# Side-chain changes in a nanobody against a DUF4351 domain-containing protein

The starting design is a nanobody (VHH) set against a helical surface of a DUF4351 domain-containing protein from Gammaproteobacteria.

Target sequence: MNAMLRENMQLWYQTAEERGKAQGIAQTLLYFLTDKFGQVDDKTQALIYRLDENSLFECIKRLKGAHSVQDILGQV

Starting design: QVQLVETGGGLVQAGGSLRLSCAASGNIFSIDIMGWYRQAPGKQRELVAAIQDGGSAVYADSVQGRFTISRDNAKNAVYLQMNSLTPEDTAVYFCNALGSTISDPSQLRKYWGQGTQVTVSS

A model of the two together, with the target as the first chain:
Amino acid sequence: MNAMLRENMQLWYQTAEERGKAQGIAQTLLYFLTDKFGQVDDKTQALIYRLDENSLFECIKRLKGAHSVQDILGQV
Amino acid sequence: QVQLVETGGGLVQAGGSLRLSCAASGNIFSIDIMGWYRQAPGKQRELVAAIQDGGSAVYADSVQGRFTISRDNAKNAVYLQMNSLTPEDTAVYFCNALGSTISDPSQLRKYWGQGTQVTVSS
Repeated sequence: MNAMLRENMQLWYQTAEERGKAQGIAQTLLYFLTDKFGQVDDKTQALIYRLDENSLFECIKRLKGAHSVQDILGQV
Repeated sequence: QVQLVETGGGLVQAGGSLRLSCAASGNIFSIDIMGWYRQAPGKQRELVAAIQDGGSAVYADSVQGRFTISRDNAKNAVYLQMNSLTPEDTAVYFCNALGSTISDPSQLRKYWGQGTQVTVSS
């Protein structure tokens, strides 16, 4: 196995771990949005699950001050 | 600088109960959200329950009514009371916190624990 292939496999593992952690945070955001504003449509759910970790943190920061889902996701 | 340590896992018979604890240590300014997540072999990590600093909590559908999340803000700790356990609850349970440190109080960061194993035998 050449060095390039070994490096790509290591990067893949790191990326998969980061996606798993981001997925857990996305679930948390979705549950709090549903609790606060009611059912979130499928398009918005799909968007949340595609957000990166930094974008998810910004959404969570907005939870306390938000009056709508748009207030939280409008800048992502 | 901030560390989360989970305790309370173990082996229990179906129908039994366990209480998980997680404490955050370090130069903590605030913790906005703490939560419990679980991961079974070959599955993705999923939310179990999460709780805001004001006490508002959410639960995954699969644990609603059986599990209770609570937090002690003075100790920076979160707890998960797990009742009526079934083998499907078998997983590694991870504590998570979203918060900031005294040295950078405006920057929220995520923190994950190392996990504690919960095994429910039939």

Residues are numbered sequentially along each chain, not by an antibody scheme. Binder Ile33, Ala50, Gln52 and Val58 gather around target Phe32, while framework Tyr37 and Leu47 hydrogen-bond to target Thr28 and Gln27, respectively. In CDR3, Leu98 rests against target Phe57 and Ile60. Salt bridges join binder Asp53 to target Lys64 and binder Lys110 to target Glu53.

All structures and outcomes here are computed, not measured by experiment. Each design is made from, and compared with, the best so far, called the incumbent.

## 1. D53Y and K110L

In silico, the D53Y/K110L variant's affinity declines relative to the incumbent. CDR2 Asp53 and CDR3 Lys110 each form a salt bridge that the uncharged replacements cannot, and the variant has no reliable pose. Lost charge pairing is a plausible cause, but neither change is isolated.

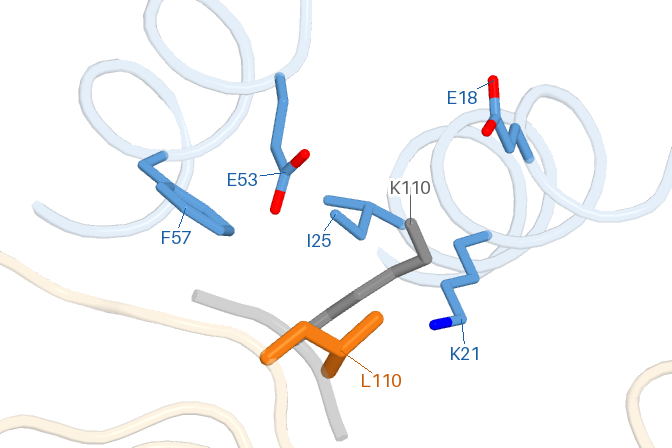
K110L near target Glu53 and Phe57, with the old side chain gray, the new one orange and target residues blue. In every panel, a dashed line is a polar contact in that particular model; the discussion ignores those that don't recur across predictions.

## 2. L108I

L108I has no appreciable predicted effect on binding. In CDR3, isoleucine lies against target Lys61 as leucine does, suggesting that this contact tolerates either branching pattern. Leu108 stays.

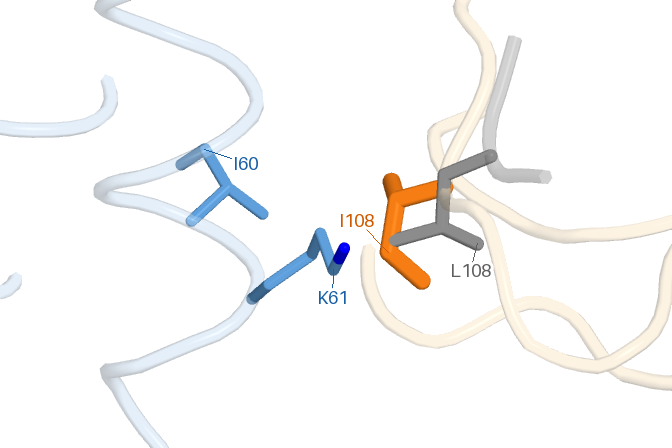
L108I beside target Ile60 and Lys61.

## 3. I33L and L98E

Carrying I33L and L98E, the binder is predicted to interact more weakly than the incumbent. CDR1 Ile33 touches target Phe32 and CDR3 Leu98 touches target Phe57 and Ile60, whereas the variant cannot be placed with confidence. A carboxylate among hydrophobic groups is the likelier problem, although I33L may contribute. Both are discarded.

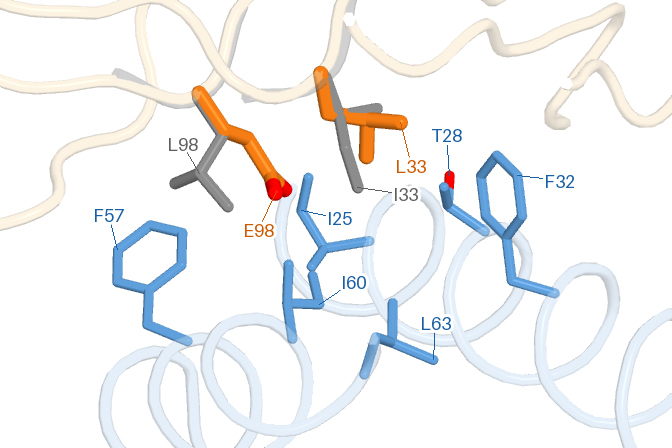
L98E and I33L, laid onto the earlier design's pose, near target Phe32, Phe57 and Ile60.

## 4. S56K

The computed affinity of the S56K variant improves greatly over the incumbent. CDR2 Ser56 only grazes target Phe32 and Asp35, while lysine packs against Asp35 and forms a salt bridge with it. Added reach and complementary charge probably explain the gain, which comes even as binder Lys110 loses its bridge to target Glu53. S56K is carried forward.

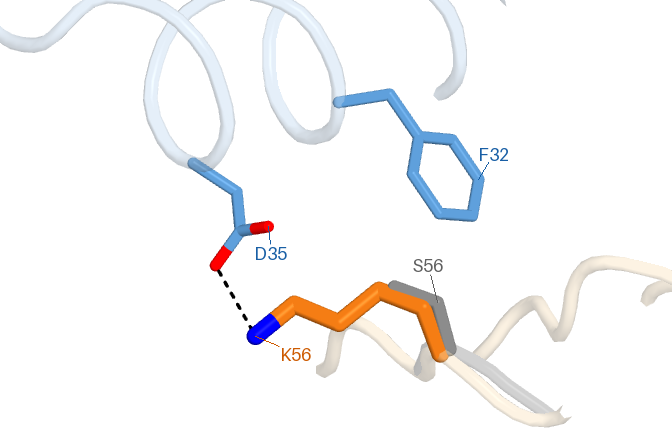
S56K beside target Phe32 and Asp35.

## 5. Y59N and K110G

Together, Y59N and K110G are predicted to be favorable. CDR2 position 59 scarcely meets target Tyr31 with either residue. Lys110, by now only brushing target Glu53, Asn54 and Phe57, gives way to a glycine marginally near Phe57.

Elsewhere, binder Asp61 settles against target Tyr31, and the Leu108 backbone hydrogen-bonds to target Lys61. Glycine may let CDR3 seat better, though this design cannot separate the changes. Both enter the incumbent.

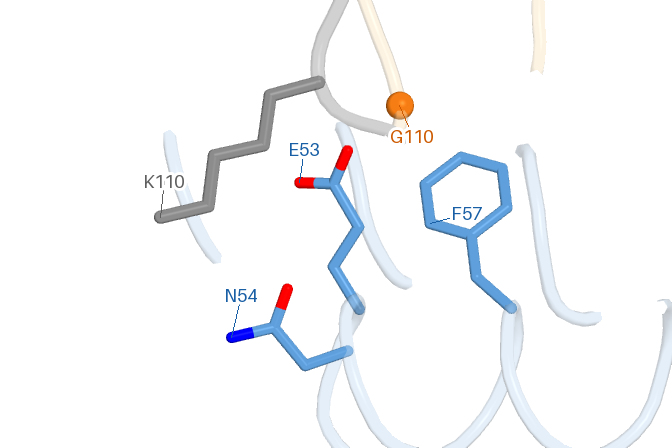
K110G near target Glu53, Asn54 and Phe57.

## 6. D32E

With D32E, the modelled interaction is weaker than the incumbent's. CDR1 Asp32 hardly reaches target Lys64, and the longer glutamate forms a salt bridge with it. Binder Leu98 also gains contact with target Ile60, but the Leu108 backbone bond to target Lys61 disappears. That loss may outweigh the new charge pair, and Asp32 stays.

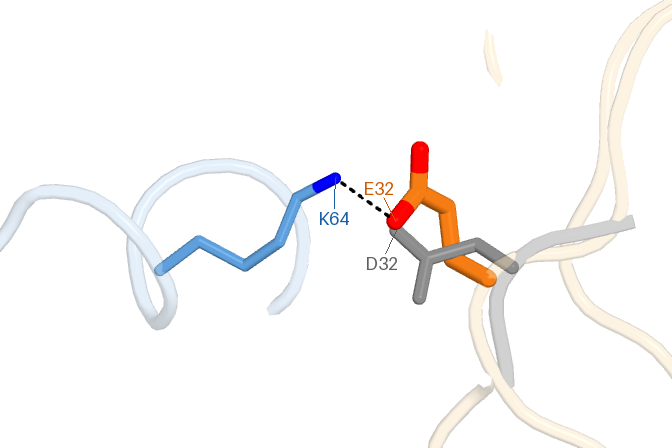
D32E beside target Lys64.

## 7. Q52H and D53G

In silico, the Q52H/D53G variant's affinity falls far below the incumbent's. In CDR2, histidine keeps little of glutamine's packing on target Phe32, and glycine gives up the salt bridge to target Lys64. Binder Arg45 also leaves target Gly20 and the Leu108 backbone bond is lost, although Lys56 gains packing on target Asp35. Either change could drive the decline, and neither is kept.

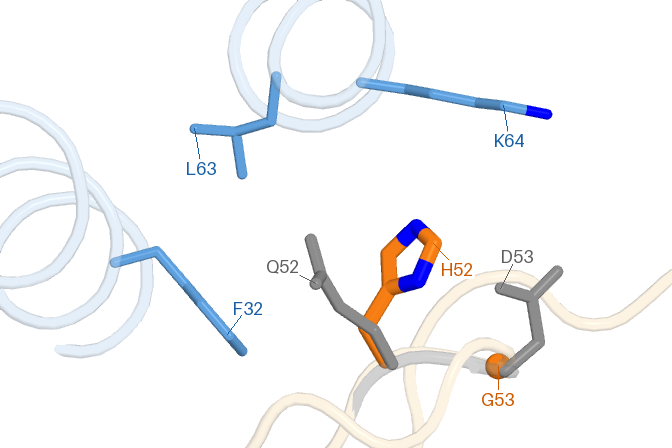
Q52H and D53G near target Phe32, Leu63 and Lys64.

## 8. G110M

G110M is predicted to be strongly unfavorable. Gly110 sits at the fringe of target Phe57, and with methionine no dependable pose emerges. The loop may need glycine's flexibility or be disturbed by a hydrophobic side chain. Length alone is an incomplete explanation, since lysine is accommodated in earlier designs. Gly110 stays.

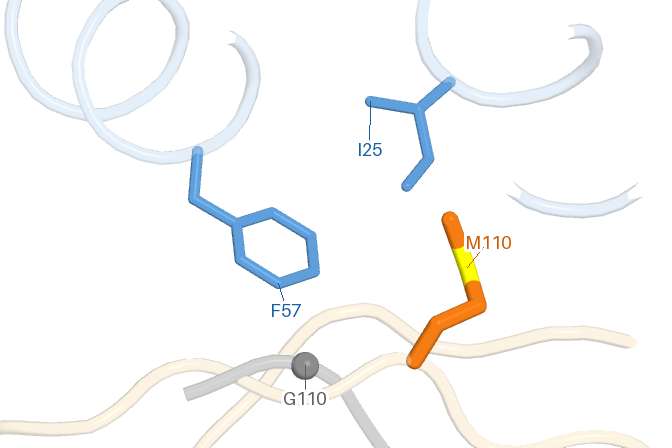
G110M near target Ile25 and Phe57.

## 9. N96A

Carrying N96A, the binder is expected to interact more strongly than the incumbent. Asn96, at the base of CDR3, lies against target Phe57, while alanine makes no lasting contact. Binder Ile33, Val58 and Leu98 gain packing on target Thr28, Asp35 and Ile25, respectively. Binder Tyr37, Leu47 and Asp61 lose it on target Ile25, Thr28 and Tyr31.

Removing a polar amide from a hydrophobic patch may let the surfaces settle more favorably. N96A is carried forward.

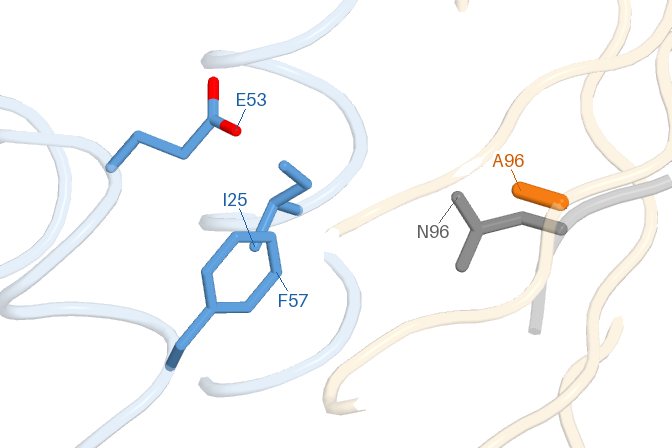
N96A near target Ile25, Glu53 and Phe57.

## 10. L98M and R109F

The L98M/R109F variant's computed affinity is on par with the incumbent's. Methionine keeps leucine's contacts with target Ile25 and Phe57 and adds Thr28, while CDR3 position 109 remains peripheral to Phe57. The binder's Ser106 backbone hydrogen-bonds to target Lys61, and Leu108 trades target Glu58 for Ile60. These shifts bring no net benefit, so the incumbent stands.

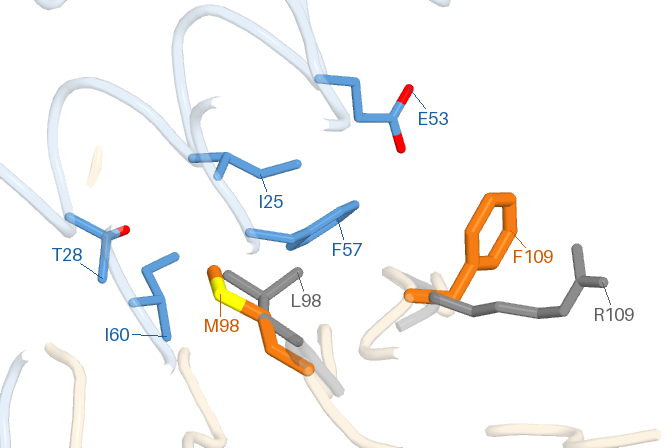
L98M and R109F near target Ile25, Thr28, Phe57 and Ile60.

## 11. K56R

K56R is predicted to be neutral. Arginine preserves the salt bridge to target Asp35, adds a hydrogen bond to its backbone and leans on target Lys36. The shared positive charge appears to matter more than the extra contacts. Lys56 stays.

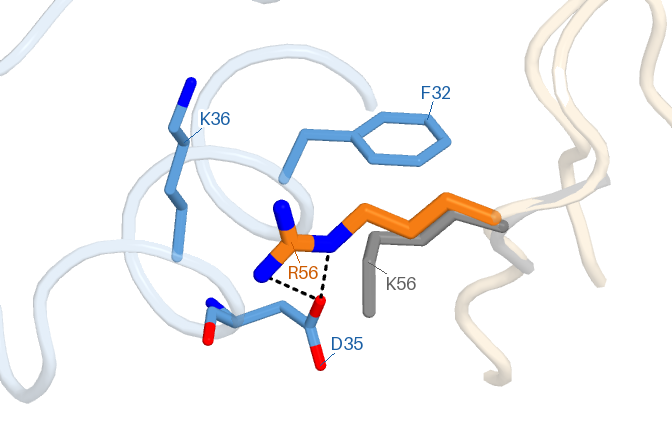
K56R beside target Phe32, Asp35 and Lys36.

## 12. N59S and L98M

With N59S and L98M, the modelled interaction roughly matches the incumbent's. Serine, like asparagine, only skims target Tyr31. Met98 adds target Thr28 and Ile60 to Ile25 and Phe57, and binder Ser106 and Leu108 shift as in design 10, while Trp112 loses target Ile25. Methionine again seems an adequate hydrophobic substitute without an advantage, and neither change is kept.

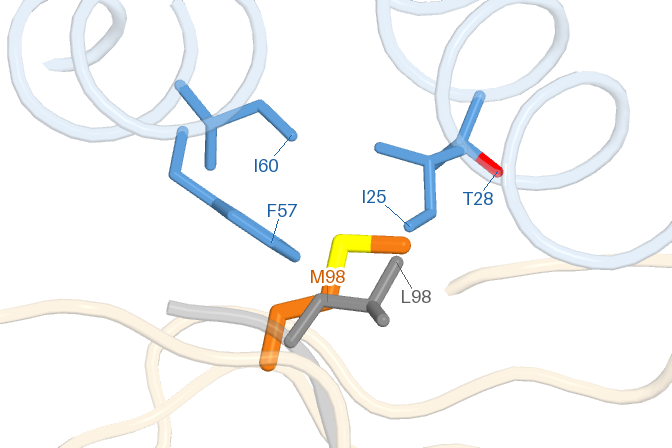
L98M among target Ile25, Thr28, Phe57 and Ile60.

## 13. N59Y

In silico, the N59Y reversion leaves affinity about level with the incumbent. Both residues make only glancing contact with target Tyr31. This points to K110G as the source of the gain in design 5, although the background now includes N96A. Asn59 stays.

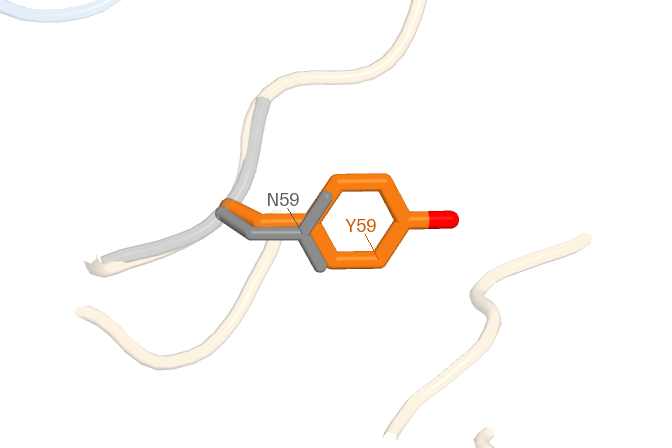
N59Y, with no target residue close enough to be drawn.

## 14. D32S and L108R

D32S with L108R has little predicted effect. Binder position 32 stays at the margin, near target Ile60. Leu108 packs against target Phe57, Glu58 and Lys61, whereas arginine finds no stable partner. The contacts do not explain why this loss costs so little. The incumbent is unchanged.

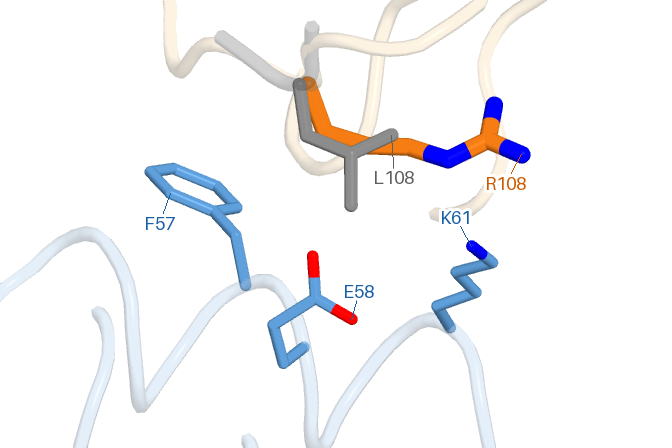
L108R near target Phe57, Glu58 and Lys61.

## 15. R109K

Carrying R109K, the binder is expected to interact about as strongly as the incumbent. Both cationic side chains have little contact with target Phe57, which fits a permissive edge position. Neighboring Leu108 loses target Glu58 at no evident cost. Arg109 stays.

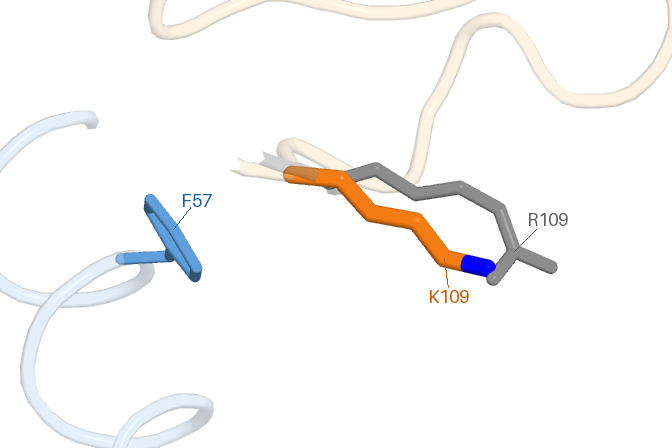
R109K near target Phe57.

## 16. V58I

The V58I variant's computed affinity is comparable to the incumbent's. Both CDR2 side chains nestle against target Tyr31, Phe32 and Asp35, so valine apparently covers this patch well enough without another methylene. Val58 stays.

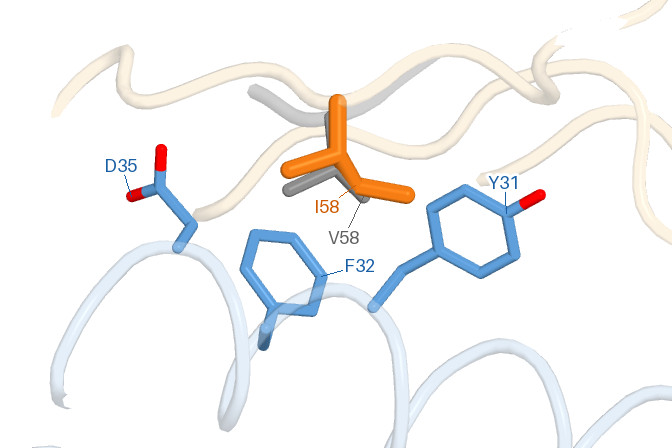
V58I against target Tyr31, Phe32 and Asp35.

## The best design and what the target favors

Design 9 is the best overall, combining S56K, Y59N, N96A and K110G. It has a confidently modelled interface and is predicted to bind far better than the starting design.

Final sequence: QVQLVETGGGLVQAGGSLRLSCAASGNIFSIDIMGWYRQAPGKQRELVAAIQDGGKAVNADSVQGRFTISRDNAKNAVYLQMNSLTPEDTAVYFCAALGSTISDPSQLRGYWGQGTQVTVSS

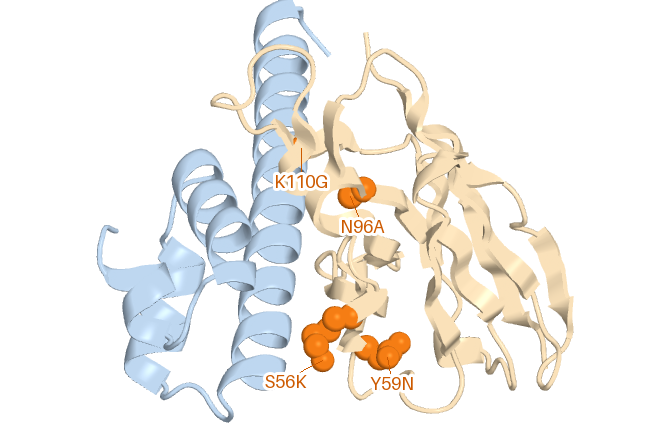
The whole final complex, with the target pale blue, the binder pale orange and side chains that differ from the start as orange spheres.

The predictions favor nonpolar cover for the target's aromatic residues. Binder Ile33, Ala50 and Val58, joined by Gln52, surround target Phe32, and isoleucine serves equally at 58. Leucine or methionine suits binder position 98 against target Ile25 and Phe57. Framework Tyr37, Arg45, Leu47 and Trp112 engage the target from Glu17 to Tyr31, though none is varied.

The clearest preference is for lysine or arginine at binder position 56, opposite target Asp35. Binder Asp53, paired with target Lys64, appears worth keeping, although it is only replaced alongside other changes. Near target Phe57, small residues are favored: alanine at binder position 96 and glycine at 110. Binder positions 59, 108 and 109 tolerate the substitutions tried.

The predictions argue against methionine at binder position 110 and glutamate at 32 and, less certainly, against a negative charge at 98 or replacing Gln52 and Asp53 together. Added contacts, even a salt bridge, do not by themselves improve predicted binding.